A minibinder against a betaproteobacterial cupin barrel domain

The starting design was a 66-residue helical minibinder lying across the strands and adjoining loops of its target, a Cupin 2 conserved barrel domain-containing protein from unclassified Betaproteobacteria. All structures and outcomes described here are predictions from a structural model, plausible but untested by experiment.

Target: MNAADGWSITDFRIPIGRHNGSPTALFWAKFMPGAVHKKHRHENCEEIYYVIRGHVHYIPKGVEHFLYNLSKTEPLKAIGIYIGSGSVEKTGYVYMGDVTEADIKARTV

Starting design: GKVYLDDDDEEFELTLEDVERIVRAAKKNKKFSSEKVDSLFEAFEKIFKKNPKLSKEFEELKKKLR

Predicted structure:
């Protein structure tokens, strides 16, 4: 992942995945204030991400999503799972564009 | 009980309560196929097998969540 593909997070690691024999990836991510993973979808996997210790989000295969830490002060920490893909390279990643104000408002409440 | 997702970094920890929360939330989503629960268990098992005591508790949790 690189910035041209809409990937902008502070830290990202995949302790479980293809490299240790798992067809499903378990990752964690840290988003510093204002960090974003812009709109994208995964054609080859479903995704669950869990904002610690907040909401769990289930994202069906092919569904557009983003994660944006709107806090000005606090890091956002998440644990995630690519179901059916053991690595980022196998998710079928498709970049969809910048996060808009309308996108942010649709995600509130 | 907890395990660390990164052995060199205590910032990201995972507990069995986290696992239960994730699995129960996923199962409530009507687009989530219940057979995919095994995929979640397979991934979590690799983390919890690092601690034999927690591995046993994880096996009991799997029965509870099925």
């Amino acid at each position: 992942m690189n910035a041209a593909d809409g990937w902008s997070i502070t830290d990202f690691r995949i302790p479980i995945g293809r490299h240790n024999g798992s067809p499903t990836a378990l990752f964690w991510a840290k988003f510093m204030p204002g960090a974003v993973h812009k709109k994208h979808r995964h054609e080859n996997c479903e995704e669950i991400y869990y904002v610690i210790r907040g909401h769990v989000h289930y994202i069906p295969k092919g569904v557009e999503h983003f994660l944006y830490n709107l806090s000005k002060t606090e890091p956002l920490k998440a644990i995630g799972i690519y179901i059916g893909s053991g690595s980022v390279e196998k998710t079928g990643y498709v970049y969809m564009g910048d996060v808009t104000e309308a996108d942010i408002k649709a995600r509130t409440v | 009980g907890k395990v660390y997702l990164d052995d060199d970094d205590e910032e990201f920890e995972l507990t069995l309560e986290d696992v239960e929360r994730i699995v129960r939330a996923a199962k409530k989503n009507k687009k989530f196929s219940s057979e995919k629960v095994d995929s979640l268990f397979e991934a979590f098992e690799k983390i919890f097998k690092k601690n034999p005591k927690l591995s046993k508790e994880f096996e009991e949790l799997k029965k509870k969540l099925r």

The binder's opening loop placed Leu5 and Phe12 against target Trp28, among acidic residues that paired with target Arg13, Lys30 and Arg53. Its first helix covered target Tyr50 and Val56, and the following loop met target Tyr58. Its second helix ran from a salt bridge with target Glu46 across a nonpolar patch that included target Ile81, Leu26 and Ile16. Every change below was made in the binder and compared with the current lead, initially this design.

Phe12Val with Lys36Leu scored far below the starting design. Phe12 had lain against target Trp28, Lys30, Ile52 and Lys77, whereas the smaller valine reached only target Arg13 and Trp28. Leu36 stayed beside target Glu46 but could not form the lysine's salt bridge. Either loss could have contributed.

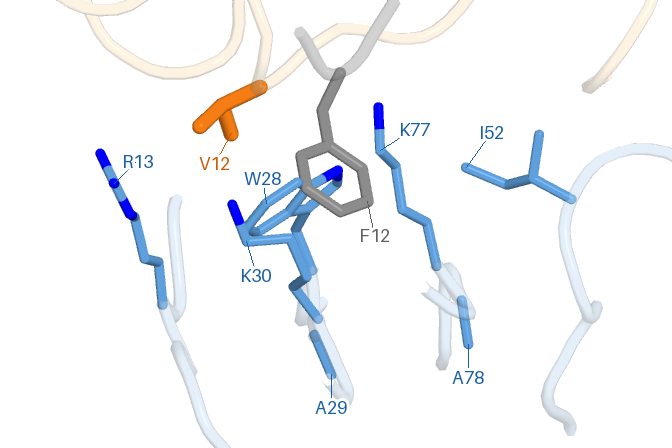
Phe12Val near target Trp28, Ile52 and Lys77, with the old side chain in gray, the new one in orange and target residues in blue. Here and below, any dashes link polar atoms that lie close in one sampled model; the discussion ignores those that don't recur across predictions.

With Phe12Tyr and Thr15Glu, the modelled interaction became weaker. Tyr12 hydrogen-bonded to target Asp11 and Arg13 and kept touching Trp28, but left target Lys30, Ile52 and Lys77. Glu15 added a salt bridge with target Arg53. The hydroxyl may have drawn the ring toward polar partners, at a cost the new bonds did not repay.

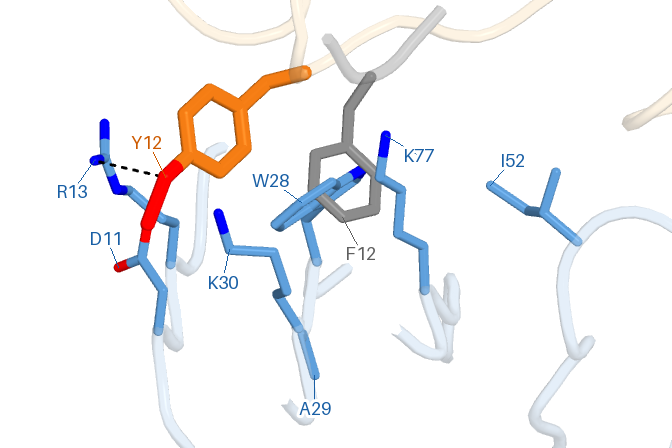
Phe12Tyr with target Asp11, Arg13, Trp28 and Ile52.

A variant carrying Ile22Tyr and Lys31Ala fell far below the current lead. Ile22 had rested on target Tyr50, while the tyrosine reached further and hydrogen-bonded to the backbone of target Ile48 and Ile81. Ala31 lacked the lysine's backbone hydrogen bond to target Tyr58, and binder Leu40 lost target Ile48 and Ile83. The bulky ring may have disturbed the neighbouring fit.

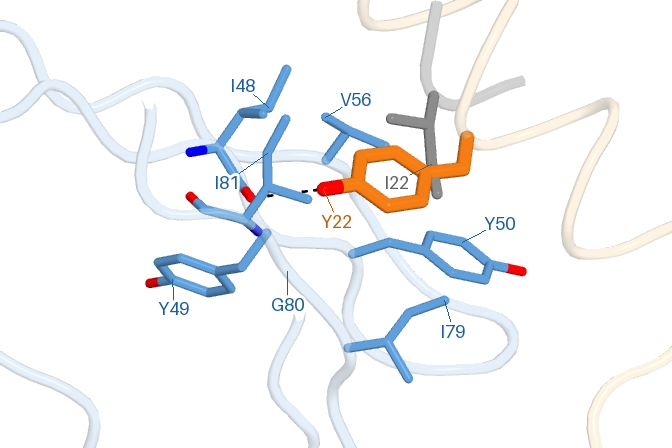
Ile22Tyr among target Ile48, Tyr50, Ile79 and Ile81.

Glu13Pro, Ala25Val, Phe32Leu and Glu59Lys together scored above the starting design and became the current lead. Val25 extended the alanine's contact with target Val56 to Tyr58, and Leu32 lay against target Glu46 and Ile83, whereas the phenylalanine had met Tyr58. Pro13 gave up a salt bridge with target Arg53, and position 59 had no lasting target contact. Binder Asp6 also gained a hydrogen bond to target Trp28. A better nonpolar fit or a stiffer loop could explain the gain, but no change was tested alone.

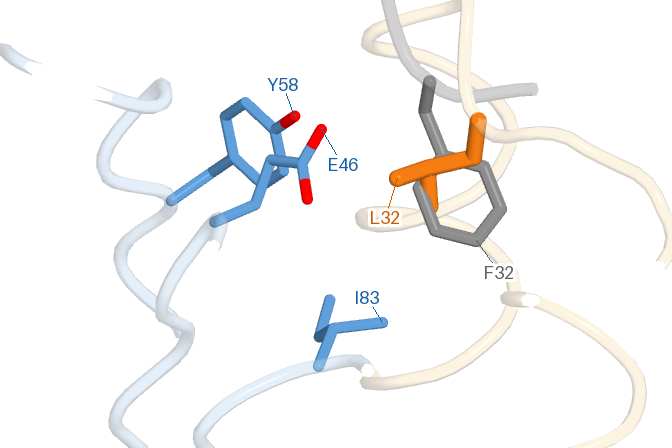
Phe32Leu with target Glu46, Tyr58 and Ile83, the old binder laid onto the new pose.

Glu17Lys and Glu35Lys left the modelled interaction essentially unchanged and were not kept. Neither helical position made steady contact with the target before or after, which probably explains why reversing both charges mattered so little.

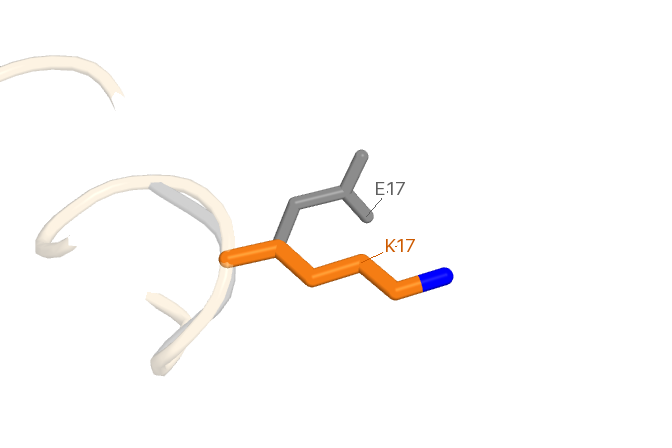
Glu17Lys, with no target residue near enough to be drawn.

The pairing of Ser34Lys and Glu42Phe scored about level with the current lead and was set aside. Position 34 stayed clear of the target. Glu42 had only grazed target Gly21 and Pro23, whereas the phenylalanine rested against target Ser22 and Pro23. Binder Lys46 meanwhile lost its contact with target Ser22, and the added ring brought no evident net benefit.

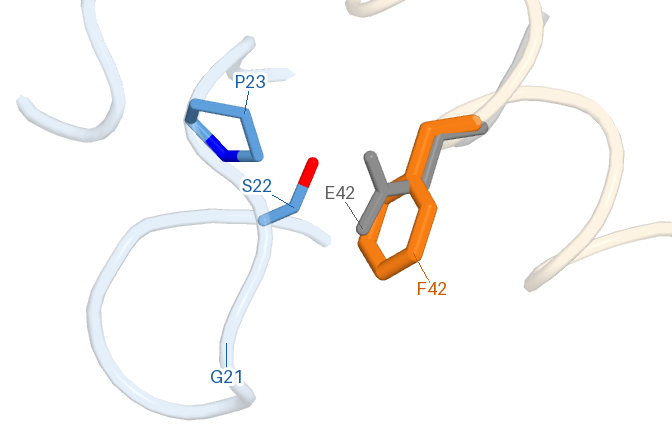
Glu42Phe beside target Gly21, Ser22 and Pro23.

Leu5Glu, Asp6Glu, Asp18Glu and Val25Leu made the modelled interaction much weaker. Leu5 had nestled among target Pro15, Leu26, Phe27, Trp28 and Ile79, and Asp6 had bonded to target Arg13 and Trp28. Neither replacement held a steady contact, and the pose shifted. Glu18 kept the hydrogen bond to target Tyr50 and paired with Arg53, while Leu25 additionally reached target Ile48. Putting a charge on the loop's nonpolar anchor was a likely cause, though not an isolated one.

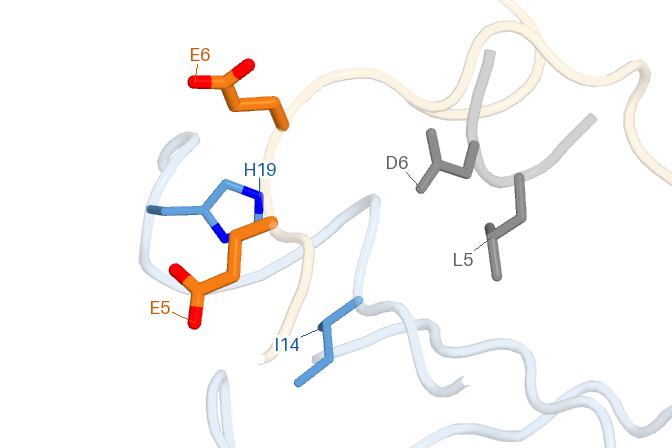
Leu5Glu and Asp6Glu with target Ile14 and His19, the old binder laid onto the new pose.

The combination of Pro13Lys, Leu32Phe, Ala43Ser and Lys46Glu scored far below the current lead. The model could not place this variant reliably, so its new contacts were unknown. In the current lead, Pro13 had only brushed the target, Leu32 had met target Glu46 and Ile83, and Ala43 had sat against target Thr24 and Leu26. Lys46 had lain along target Ile16 and Ser22 and hydrogen-bonded to the backbone of target Asn20. Phenylalanine at position 32 had been compatible with the starting pose, so it was unlikely to be the sole cause.

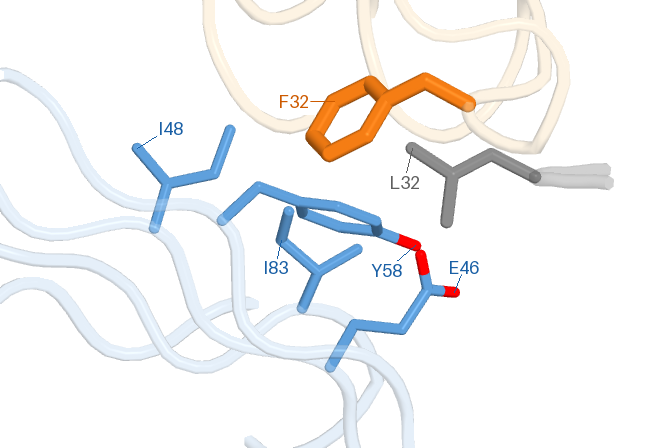
Leu32Phe with target Glu46, Ile48, Tyr58 and Ile83.

For Asp9Gly, Phe12Lys, Ile22Val and Lys36Met, the modelled interaction was much weaker, and no dependable pose emerged. Asp9 had been marginal to the interface, but Phe12 had filled a site lined by target Trp28, Ile52 and Ile79 and flanked by target Lys30 and Lys77. A lysine there would probably face both poor packing and charge repulsion. The variant also shortened Ile22, which had contacted target Ile48, Tyr50, Val56 and Ile81, and removed the charge that paired with target Glu46.

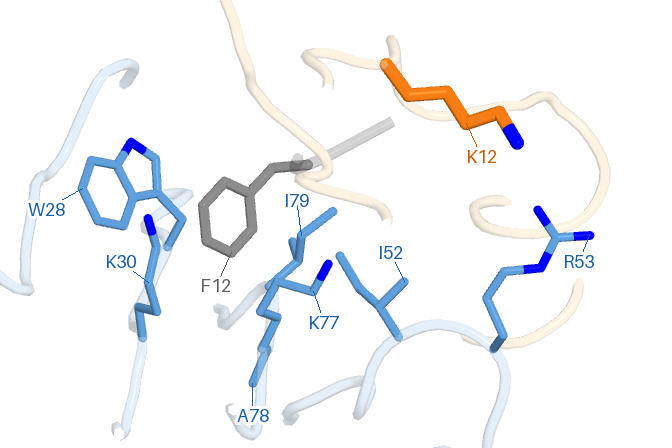
Phe12Lys near target Trp28, Lys30 and Lys77, the variant laid onto the earlier design's pose.

Ile22Val and Lys46Glu, now combined without other changes, scored below the current lead. Val22 retained target Ile48 but lost Tyr50, Val56 and Ile81, suggesting that it was too short for the site. Glu46 in the binder only grazed target Ile16 and could not donate the lysine's hydrogen bond to the backbone of target Asn20. Their separate costs remained unresolved.

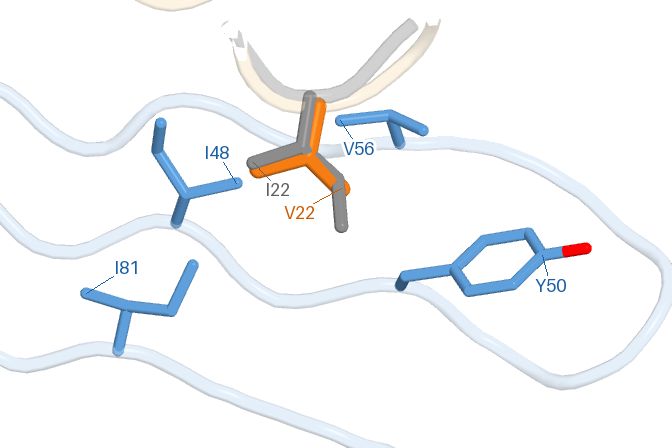
Ile22Val with target Ile48, Tyr50, Val56 and Ile81.

Arg21Glu, Val25Ala, Asn29Val and Lys36Asp weakened the modelled interaction sharply. Glu21 lost the arginine's hydrogen bonds to target Tyr50 and the backbone of target Gly54. Ala25 no longer reached target Tyr58, although Val29 touched it as the asparagine had. Asp36 kept contact with target Ile83 but lost the salt bridge to target Glu46, whose charge it now shared. Several losses probably added up.

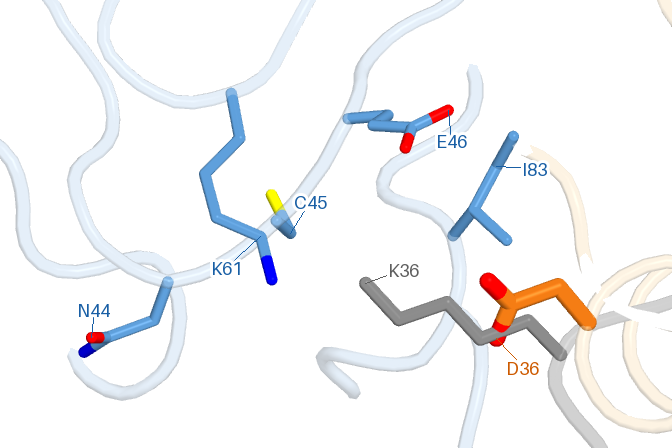
Lys36Asp near target Glu46, Lys61 and Ile83.

With Thr15Ser and Ile47Val, the modelled interaction grew stronger, and this variant became the current lead. Position 15 had no steady target contact with either residue, and Val47 touched target Ile16 as the isoleucine had. Elsewhere, binder Asp6 gained contact with target Pro15, and binder Glu11 formed a salt bridge with target Lys77. Contacts at the changed positions did not explain the improvement.

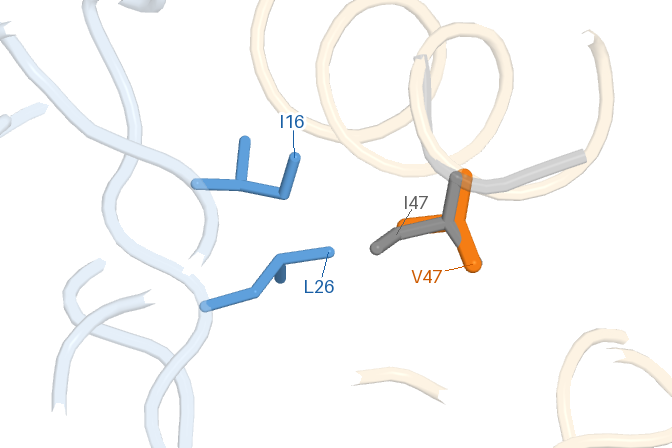
Ile47Val beside target Ile16 and Leu26.

Phe12Leu together with Lys36Glu scored far below the new lead, and the model found no reliable placement. Leucine kept position 12 nonpolar but lacked the flat ring that had spanned target Trp28, Ile52 and Ile79. Glutamate replaced the salt-bridge partner of target Glu46 with a like charge. Both were plausible liabilities, but their effects could not be separated.

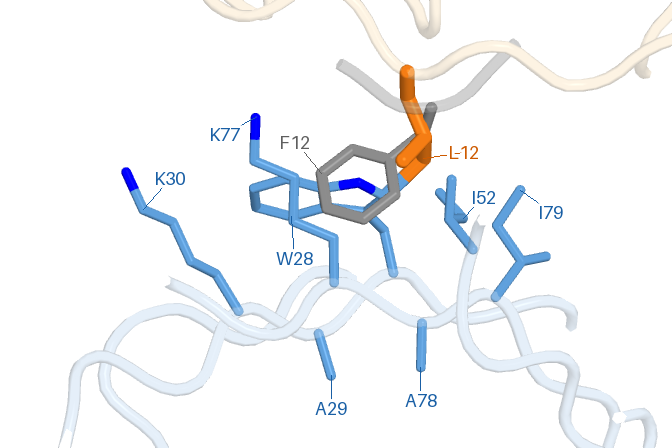
Phe12Leu among target Trp28, Lys30, Ile52 and Ile79.

Arg21Lys and Lys30Gly scored about the same as the current lead and were not carried forward. Lys21 kept the contact with target Val56 but lost the hydrogen bond to the backbone of target Gly54, suggesting that this bond was dispensable when a long, basic side chain remained. Binder position 30 went from no steady contact to a slight touch on target Tyr58.

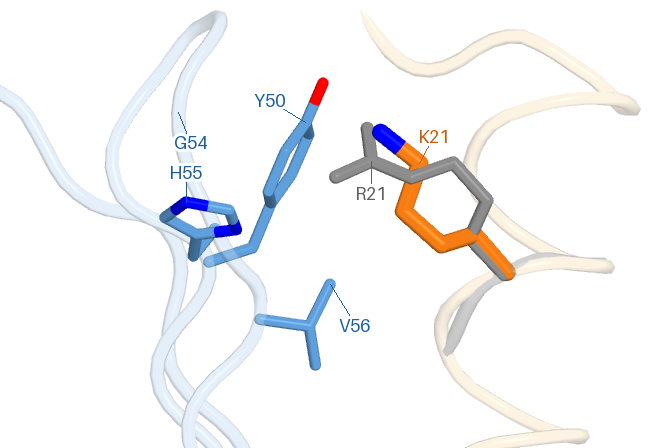
Arg21Lys with target Tyr50, Gly54, His55 and Val56.

After Lys2Val and Ser34Lys, the modelled interaction was about as strong as before, and the current lead stood. Val2 just brushed target Arg53, where the lysine had made no steady contact, and position 34 again stayed off the target. Binder Leu14 gained contact with target Ile79 without apparent benefit.

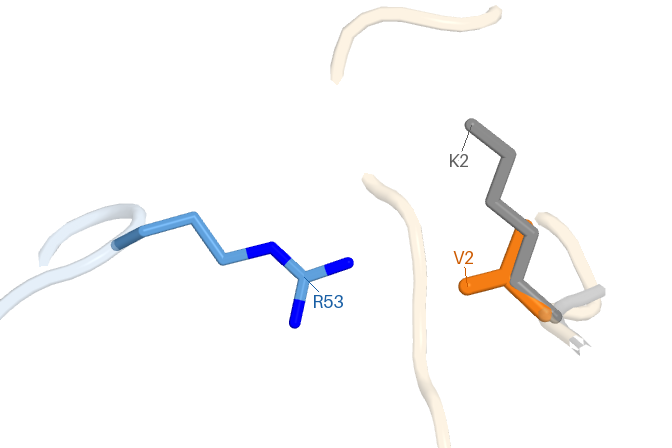
Lys2Val near target Arg53.

Asp6Val with Ser39Tyr scored far below the current lead. Val6 still touched target Trp28 but could not make the aspartate's hydrogen bond to it. Ser39 had sat against target Pro23 and hydrogen-bonded to Thr24, whereas the much larger tyrosine lay against target Ile83 and Gly84. Binder Ala43 also lost target Leu26. The lost hydrogen bonds, the added bulk or both may have been responsible.

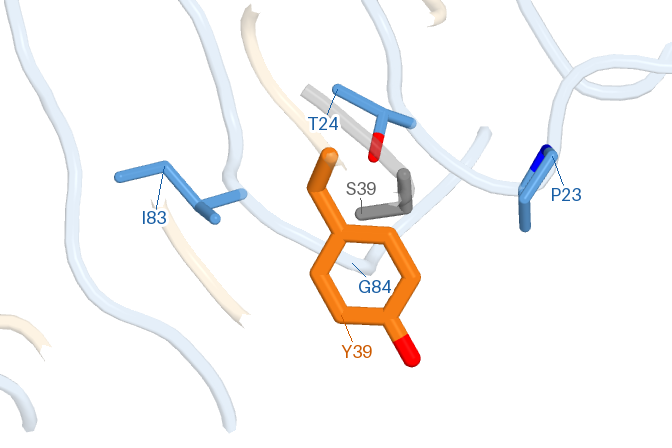
Ser39Tyr with target Pro23, Thr24, Ile83 and Gly84.

The best design overall carried Glu13Pro, Thr15Ser, Ala25Val, Phe32Leu, Ile47Val and Glu59Lys. It scored above the starting design, and its interface was predicted with confidence.

Final design: GKVYLDDDDEEFPLSLEDVERIVRVAKKNKKLSSEKVDSLFEAFEKVFKKNPKLSKEFKELKKKLR

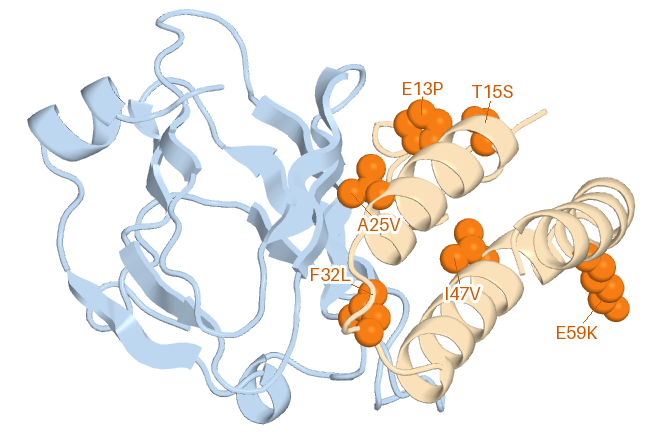
The whole final complex, with the target in pale blue, the binder in pale orange and side chains that differ from the start as orange spheres.

Although changes were always tested in groups, the predictions favored a binder with closely fitted nonpolar side chains on the target's strands. These were Leu5 and Phe12 around target Trp28 and Ile79, Ile22 against target Ile48 and Tyr50, Val25 over target Val56 and Tyr58, and Leu32 beside target Ile83. Binder Leu40, Ala43, Phe44 and Val47 continued this surface across target Ile81, Leu26 and Ile16. Around it, the predictions favored acidic residues facing target Lys30 and Lys77, Asp6 bonded to target Trp28, and a long basic residue at binder position 21. They also favored Lys36 opposite target Glu46, a small Ser39 by target Thr24, and Lys46 at the backbone of target Asn20. Binder positions 2, 17, 30, 34, 35 and 42 tolerated the changes tried. The changes to avoid, judging from the lower-scoring variants, were replacing Phe12 or Lys36, enlarging or shortening Ile22, putting an acid at binder position 5, 21 or 46, and trading the small hydrogen-bonding residues at 6 and 39 for nonpolar or bulky ones.